The target is cytidine deaminase from Halorussus, possibly a single domain of it. The site is an acidic helix near the amino terminus, together with neighbouring strands and loops. The binder is an antibody Fv.

Target sequence: MDELIDAAREVQDDAHVPYSDYPVGAALRTADGSVYVGCNIENANYSNSLHAEEVAIAEAVKEGHREFDALAVSSARRDGVTPCGMCRQTLAEFCDDDLPVVCDEGDDTTTYTLGQLLPDTITEEMLE

Starting binder: VH: DVQLQESGPSLVKPSQTLSLTCSVTGDSIERTIWSWIRKFPGNRLEYMGYVFYRDLTFYNPSLKSRISITRDTSKNQYYLDLNSVTTEDTATYYCANLPKGYWGQGTLVTVSA VL: DIVLTQSPATLSVTPGNSVSLSCRASQSDFIRIHWYQQKSHESPRLLIKANSKLQSGIPSRFSGSGSGTDFTLSINSVETEDFGMYFCQQDFSSPPTFGGGTKLEIK

In silico complex, binder last:
Amino acid sequence: MDELIDAAREVQDDAHVPYSDYPVGAALRTADGSVYVGCNIENANYSNSLHAEEVAIAEAVKEGHREFDALAVSSARRDGVTPCGMCRQTLAEFCDDDLPVVCDEGDDTTTYTLGQLLPDTITEEMLE
Amino acid sequence: DVQLQESGPSLVKPSQTLSLTCSVTGDSIERTIWSWIRKFPGNRLEYMGYVFYRDLTFYNPSLKSRISITRDTSKNQYYLDLNSVTTEDTATYYCANLPKGYWGQGTLVTVSA
Amino acid sequence: DIVLTQSPATLSVTPGNSVSLSCRASQSDFIRIHWYQQKSHESPRLLIKANSKLQSGIPSRFSGSGSGTDFTLSINSVETEDFGMYFCQQDFSSPPTFGGGTKLEIK
């Protein structure tokens, strides 16, 4: 897990965040141990910005991965960094509720499960 | 098939630097964690450290001032340097990728005058 | 560091009988246990990943279970090729740590 935090911290420096000045990095580990990273990319329509977690999972899925075992999210800002609702829904498409998500806020880290972060996520059961 | 192979000296004198190479074939070292692990007499395993994405490293605090792990992705190799060795560093040294379950065959390094 | 305590240190068994090997973690948060077999003069071999995921090429008589702080490797109907050392390992928290091992030997 600490290796994912380190990768997320590193990649957030590549973020494009001219509107919020709130860089976010993400590191996603596949079940086979490969790591994919992402950083946020903002545009003037903030609601359509690309999120770090989604950038990471998009690359992993593009390369054929469908199973994941951990996620780290990091921001140097102290405003609290957890996956957003849309990111949580995208993660839920491929990941179980027990997926560990480490949220790094600089001096402190907190570990959640995906299920703890996504109580309102649309599930396969809800779509039946 | 993926293979990991340790190479380096089998005998090192106290106070010298132990230097080992892990050569990896059948997979790229770019995206996963590549580790050094040692097994002491008496079957105790100790995780020494890793090298990873963008050359990020982790070193076990018990070794922090003495250990360096580096990689050369163009050669698909990674390296261990352990400085200022003593007889307590006598062990079988393995290179490994723990998430994928890959281990080298191990190399016994004896530290003796 | 997360300490993994394996018990018993030595387990004697007659081939054909079933056994369970214990691994206890010093912390319960998000620990997932991997199980390795190491025979004399061989490298460790990954048997079970993340508590219960049987690895490719590993016989189905091996299984893993547990959660929280208590984890178990089970071998149903032990065969002579199964004798050797067994280690549990965690890699959730740094540094990754190993248990002290259980030696499985013929009774």

Numbering is sequential along each chain, with no antibody numbering scheme applied. All structures and binding effects here come from computation rather than experiment.

At the outset, the heavy-chain loops cover the target's helix from E3 to D14 and its strand from G33 to V37. The light-chain loops reach target M1, D2 and T111 to T113. Each candidate is made from, and compared with, the best design so far, called the baseline.

## Candidate 1

Problem: Up, down or flat: how does heavy-chain P99H affect predicted binding?

Solution: Flat. The proline in CDR-H3 rests against target G33. Histidine keeps that contact and also reaches target R29, lying against it and forming a hydrogen bond. These additions bring no clear benefit, so the baseline stays.

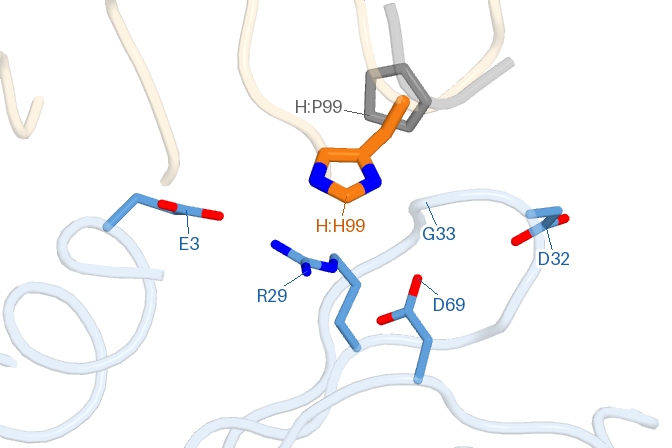
Heavy-chain P99H near target R29 and G33, with the old side chain gray, the new one orange and target residues blue. Throughout, dashed lines are the polar contacts of just the one model drawn; only those that persist from model to model count as bonds in the text.

## Candidate 2

Problem: Briefly: light-chain F30W and predicted binding?

Solution: Little or no effect. In CDR-L1, phenylalanine and tryptophan both lie across target T111, Y112 and T113. This stretch of strand seems to accept either aromatic ring, and the larger one finds no extra partner. F30 stays.

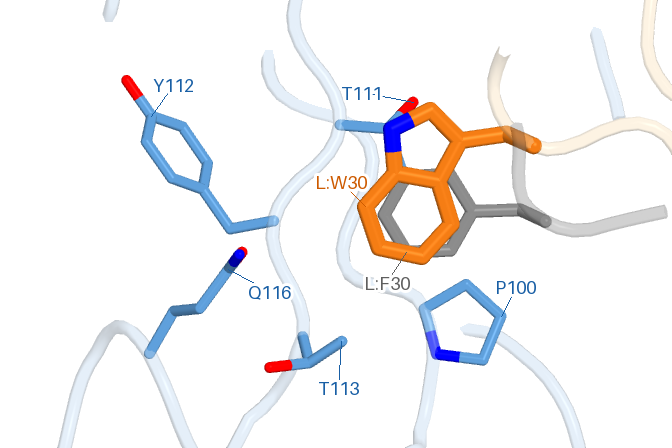
Light-chain F30W beside target T111, Y112 and T113.

## Candidate 3

Problem: Is light-chain S94N predicted to enhance binding?

Solution: Yes, it enhances predicted binding. The serine in CDR-L3 touches target D2 and hydrogen-bonds to it. Asparagine stays against D2, but the hydrogen bond now comes from the binder's backbone. The loop may sit more favorably on this acidic residue, though the contacts alone do not settle why. S94N joins the baseline.

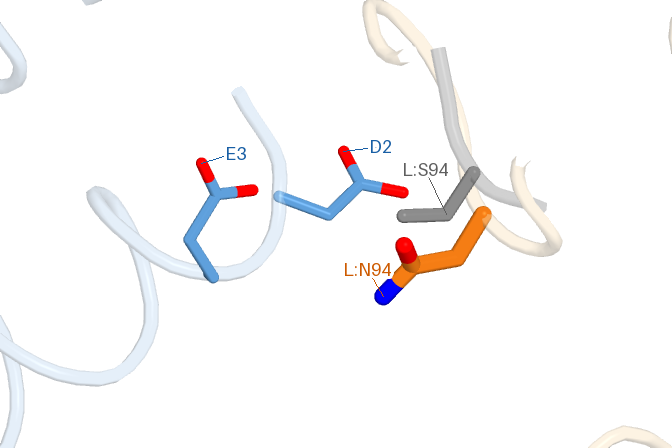
Light-chain S94N with target D2 and E3.

## Candidate 4

Problem: Does heavy-chain I33V send predicted binding up or down, or leave it flat?

Solution: Flat. Valine is one carbon shorter than isoleucine, yet this CDR-H1 position still touches target E3. Elsewhere, heavy-chain K100 loses contact with target G33. Either branched side chain appears adequate in this setting, and the baseline keeps I33.

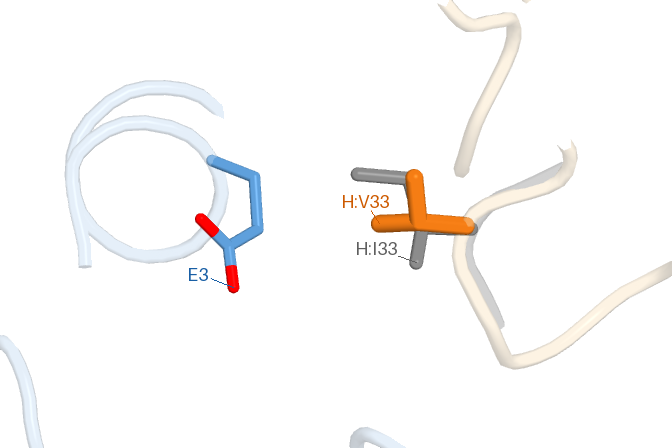
Heavy-chain I33V next to target E3.

## Candidate 5

Problem: In brief, what do heavy-chain T32S/P99H and light-chain F92Y/P96Y together do to predicted binding?

Solution: They improve it. In the heavy chain, T32S gives up a hydrogen bond to the backbone of target G33, leaving only glancing contact with G33 and S34. P99H trades a faint touch on G33 for contact and a hydrogen bond with target R29.

In light-chain CDR-L3, F92 lies against target M1 and T111. Its tyrosine replacement stays on M1, adds a backbone-to-backbone hydrogen bond there, and hydrogen-bonds to T111. P96 has no lasting target contact, whereas Y96 hydrogen-bonds to target E3, a natural partner for a hydroxyl group.

The added polar contacts plausibly help, but no single replacement can take the credit. All four enter the baseline.

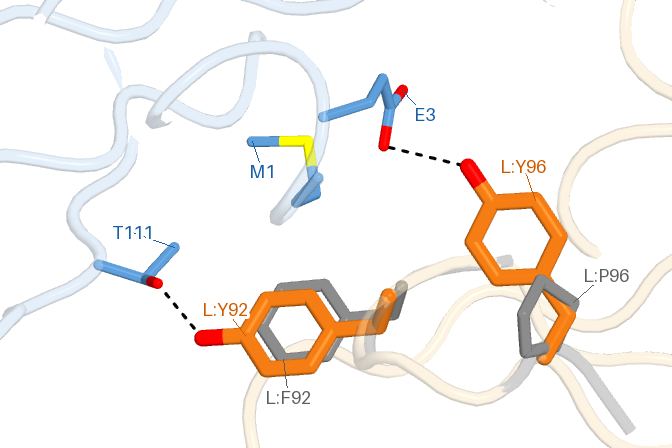
Light-chain F92Y/P96Y with target M1, E3 and T111.

## Candidate 6

Problem: On this baseline, does heavy-chain I33V enhance predicted binding?

Solution: Yes, it does. Both side chains touch target E3, so the contacts do not explain the gain. Light-chain Y96 now also engages E3, and the smaller valine may leave more room for that arrangement. A replacement that is neutral in one background can evidently help in another. V33 is carried forward.

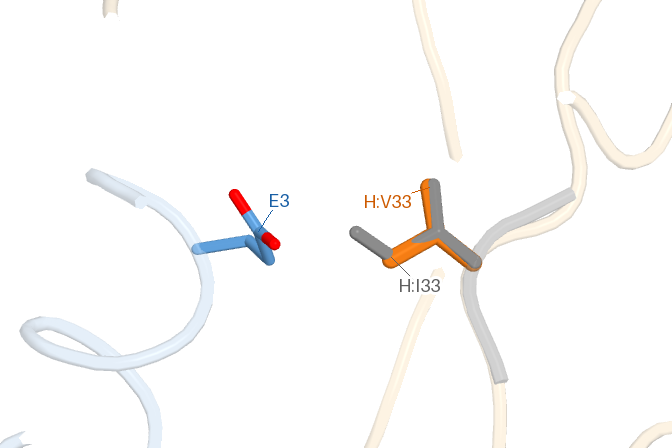
Heavy-chain I33V beside target E3.

## Candidate 7

Problem: Is predicted binding up, down or flat with heavy-chain Y50G?

Solution: Down, by a large margin. The CDR-H2 tyrosine presses against target E3, and glycine has no side chain to do so. Heavy-chain F58 picks up contact with E3, but other heavy-chain contacts disappear: F52 with target V35, K100 with target G33, and the hydrogen bond from H99 to E3. The ring probably supports the surrounding interface as well as covering E3. Y50 stays.

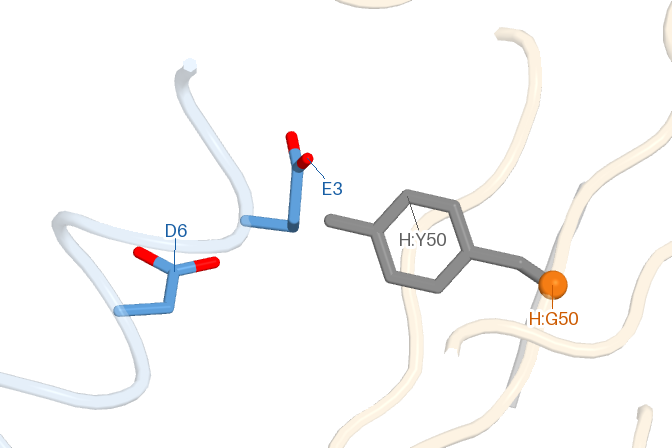
Heavy-chain Y50G near target E3 and D6.

## Candidate 8

Problem: Briefly: heavy-chain K100H and predicted binding?

Solution: No real effect. The CDR-H3 lysine hydrogen-bonds to target S34 and the backbone of D32, and touches G33. Histidine keeps the bond to D32 and leans on that residue, losing the other contacts. Meanwhile, light-chain K49 gains a salt bridge to target D69. The gains and losses may cancel, and K100 remains.

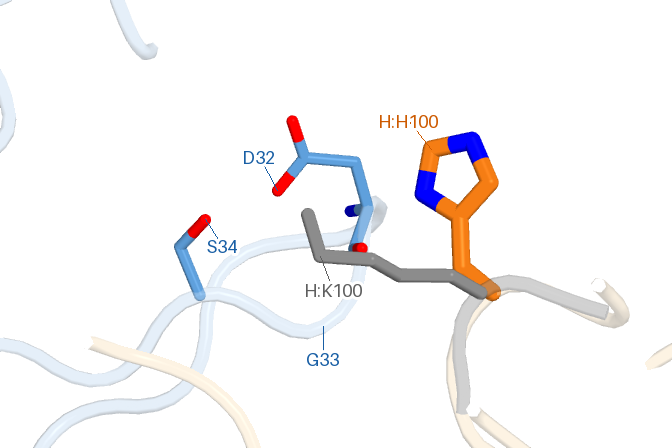
Heavy-chain K100H with target D32, G33 and S34.

## Candidate 9

Problem: Is binding expected to be stronger with heavy-chain V33N?

Solution: No, predicted binding is reduced. Asparagine keeps valine's contact with target E3 and adds a hydrogen bond to it. Heavy-chain R31 gains a hydrogen bond to the target V35 backbone, and heavy-chain R54 a salt bridge to target E10, but heavy-chain Y53 leaves target A7 and E10.

Since isoleucine and valine both serve here, the position seems to prefer a nonpolar side chain. An amide may cost more to strip of water than its hydrogen bond repays. V33 stays.

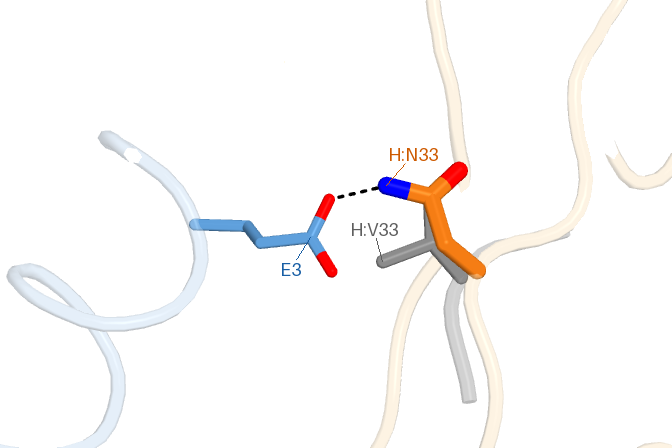
Heavy-chain V33N against target E3.

## Candidate 10

Problem: Up, down or flat: where does predicted binding go with heavy-chain Y50D/L56Y and light-chain F30Y/N94I?

Solution: Sharply down. In the baseline, heavy-chain Y50 and L56 touch target E3 and D6 respectively, light-chain F30 covers target T111 to T113, and light-chain N94 engages target D2. The candidate cannot be placed reliably on the target, so its contacts are unknown.

Y50D is a reasonable suspect, since it removes the ring and could put a negative charge beside E3. Four simultaneous changes leave the cause open, however. None is kept.

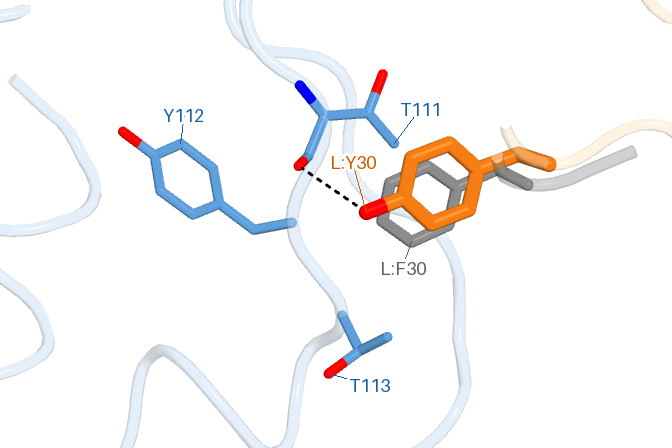
Light-chain F30Y with target T111, Y112 and T113.

## Candidate 11

Problem: In short, what does light-chain Y92F do to predicted binding?

Solution: Essentially nothing. Removing the hydroxyl removes the hydrogen bond to target T111, while the contact and backbone pairing with target M1 survive. The T111 bond therefore looks dispensable, and is unlikely to account for the gain in candidate 5. The baseline retains Y92.

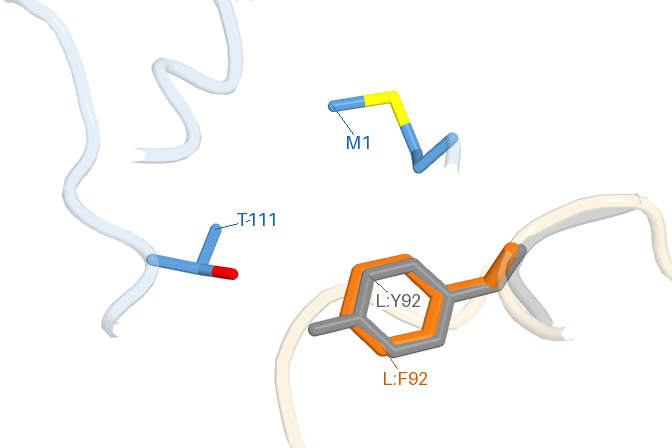
Light-chain Y92F with target M1 and T111.

## Candidate 12

Problem: Do heavy-chain R31Y/F52P and light-chain F30Y/Y96H enhance predicted binding?

Solution: No, they greatly reduce it. Heavy-chain R31 in the baseline pairs its backbone with target V35, lies on Y36 and forms a salt bridge with E59. Heavy-chain F52 spans target E3, A7 and V35. Light-chain F30 covers target T111 to T113, and light-chain Y96 hydrogen-bonds to target E3.

No dependable binding arrangement emerges for the candidate. Losing the arginine's charge or forcing proline into CDR-H2 could each be costly, but neither is tested alone. The baseline stands.

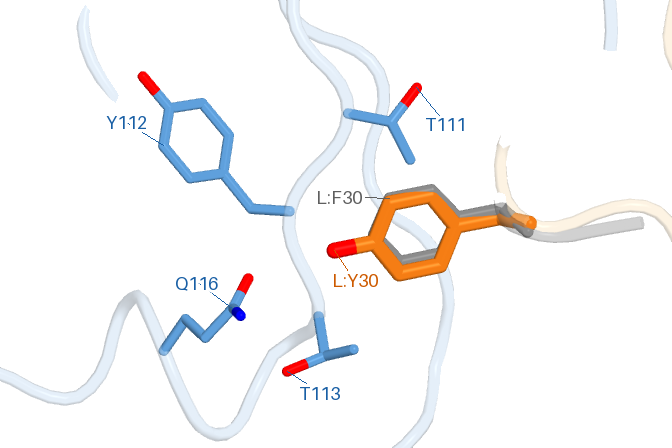
Light-chain F30Y near target T111, Y112, T113 and Q116.

## Candidate 13

Problem: With heavy-chain R54K, is predicted binding up, down or flat?

Solution: Flat. Like arginine, lysine at this CDR-H2 position runs along target E10 and forms a salt bridge with D14. A long, positively charged side chain of either kind appears to suit this acidic end of the helix. R54 stays.

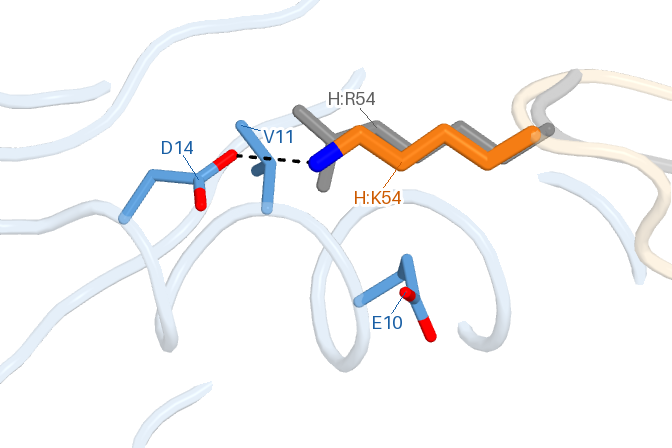
Heavy-chain R54K with target E10, V11 and D14.

## Candidate 14

Problem: Briefly: heavy-chain F52L/R54Y/L56F with light-chain S93Y, and predicted binding?

Solution: The combination impairs it severely. In the baseline, heavy-chain F52 bridges target E3, A7 and V35, heavy-chain R54 engages target E10 and D14, and heavy-chain L56 touches target D6. Light-chain S93 only grazes target D2.

The candidate's position on the target is too uncertain to read new contacts. Reshaping three CDR-H2 side chains and removing a positive charge may spoil the fit to the helix, though their effects cannot be separated from that of S93Y. Nothing is carried forward.

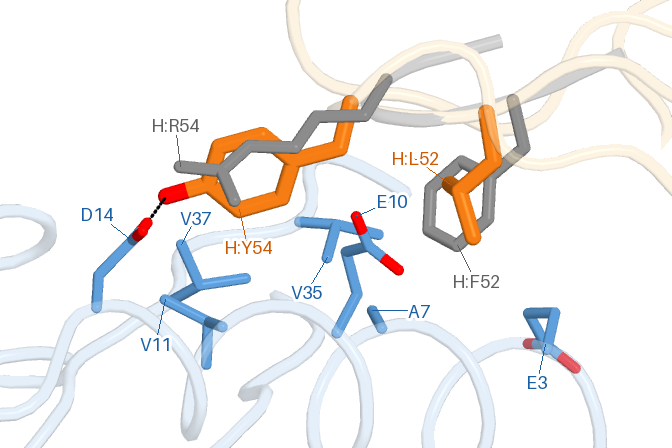
Heavy-chain F52L/R54Y near target E3, A7, E10, D14 and V35.

## Candidate 15

Problem: Is light-chain Y96R predicted to enhance binding?

Solution: No, it reduces predicted binding. Arginine turns the tyrosine's hydrogen bond with target E3 into a salt bridge, but also brings a positive charge close to target R29. Heavy-chain R31 and R54 gain contacts, while heavy-chain F52 and Y53 both leave target A7, and Y53 also leaves target E10. Repulsion and poorer packing on the helix probably outweigh the new ion pair. Y96 stays.

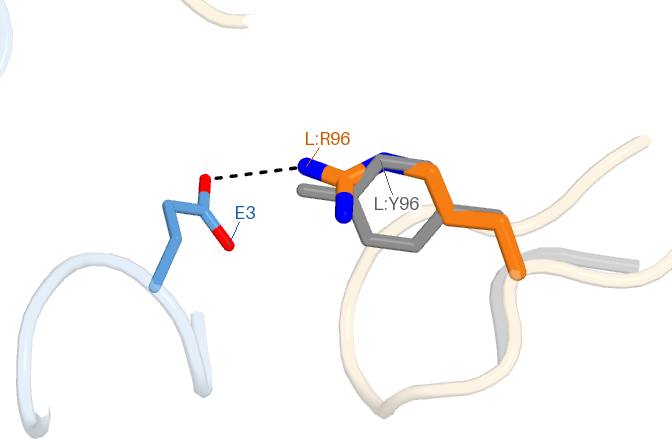
Light-chain Y96R beside target E3.

## The resulting design

The best design is candidate 6, carrying heavy-chain T32S/I33V/P99H and light-chain F92Y/S94N/P96Y. Its predicted binding is far better than that of the starting binder, and its interface is modelled with confidence.

Final binder: VH: DVQLQESGPSLVKPSQTLSLTCSVTGDSIERSVWSWIRKFPGNRLEYMGYVFYRDLTFYNPSLKSRISITRDTSKNQYYLDLNSVTTEDTATYYCANLHKGYWGQGTLVTVSA VL: DIVLTQSPATLSVTPGNSVSLSCRASQSDFIRIHWYQQKSHESPRLLIKANSKLQSGIPSRFSGSGSGTDFTLSINSVETEDFGMYFCQQDYSNPYTFGGGTKLEIK

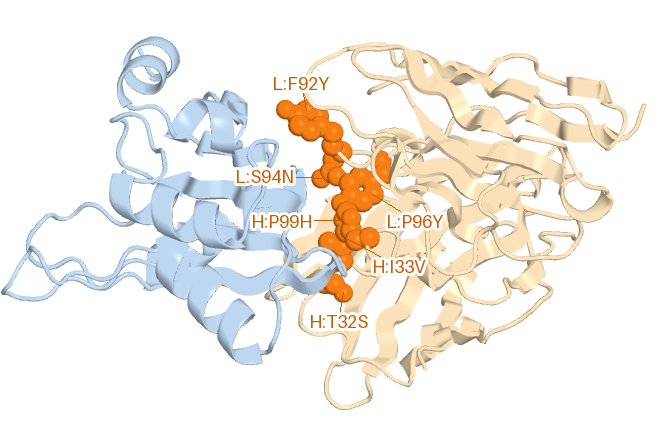
The whole final complex, with the target pale blue, the binder pale orange and side chains that differ from the start as orange spheres.

## What the target wants

The predictions favor a close fit around target E3: an aromatic ring at heavy-chain 50, a small nonpolar valine at heavy-chain 33, and a neutral tyrosine donor at light-chain 96. Heavy-chain H99 links target E3 and R29 in the final model, although it brings no gain when introduced alone.

Along the helix, the favored design places heavy-chain F52 and Y53 over target A7 and the adjoining strand, with arginine or lysine at heavy-chain 54 facing target D14. Heavy-chain R31 pairs with target V35 and E59, though its contribution is never isolated. In the light chain, the predictions prefer asparagine to serine at 94 beside target D2. They accept phenylalanine or tyrosine at 92 against target M1, and phenylalanine or tryptophan at 30 over target T111 to T113.

They disfavor removing the ring at heavy-chain 50, an amide at heavy-chain 33, and arginine at light-chain 96, where target R29 lies close. An added hydrogen bond or salt bridge is no guarantee of better predicted binding, especially when packing on the helix is lost with it.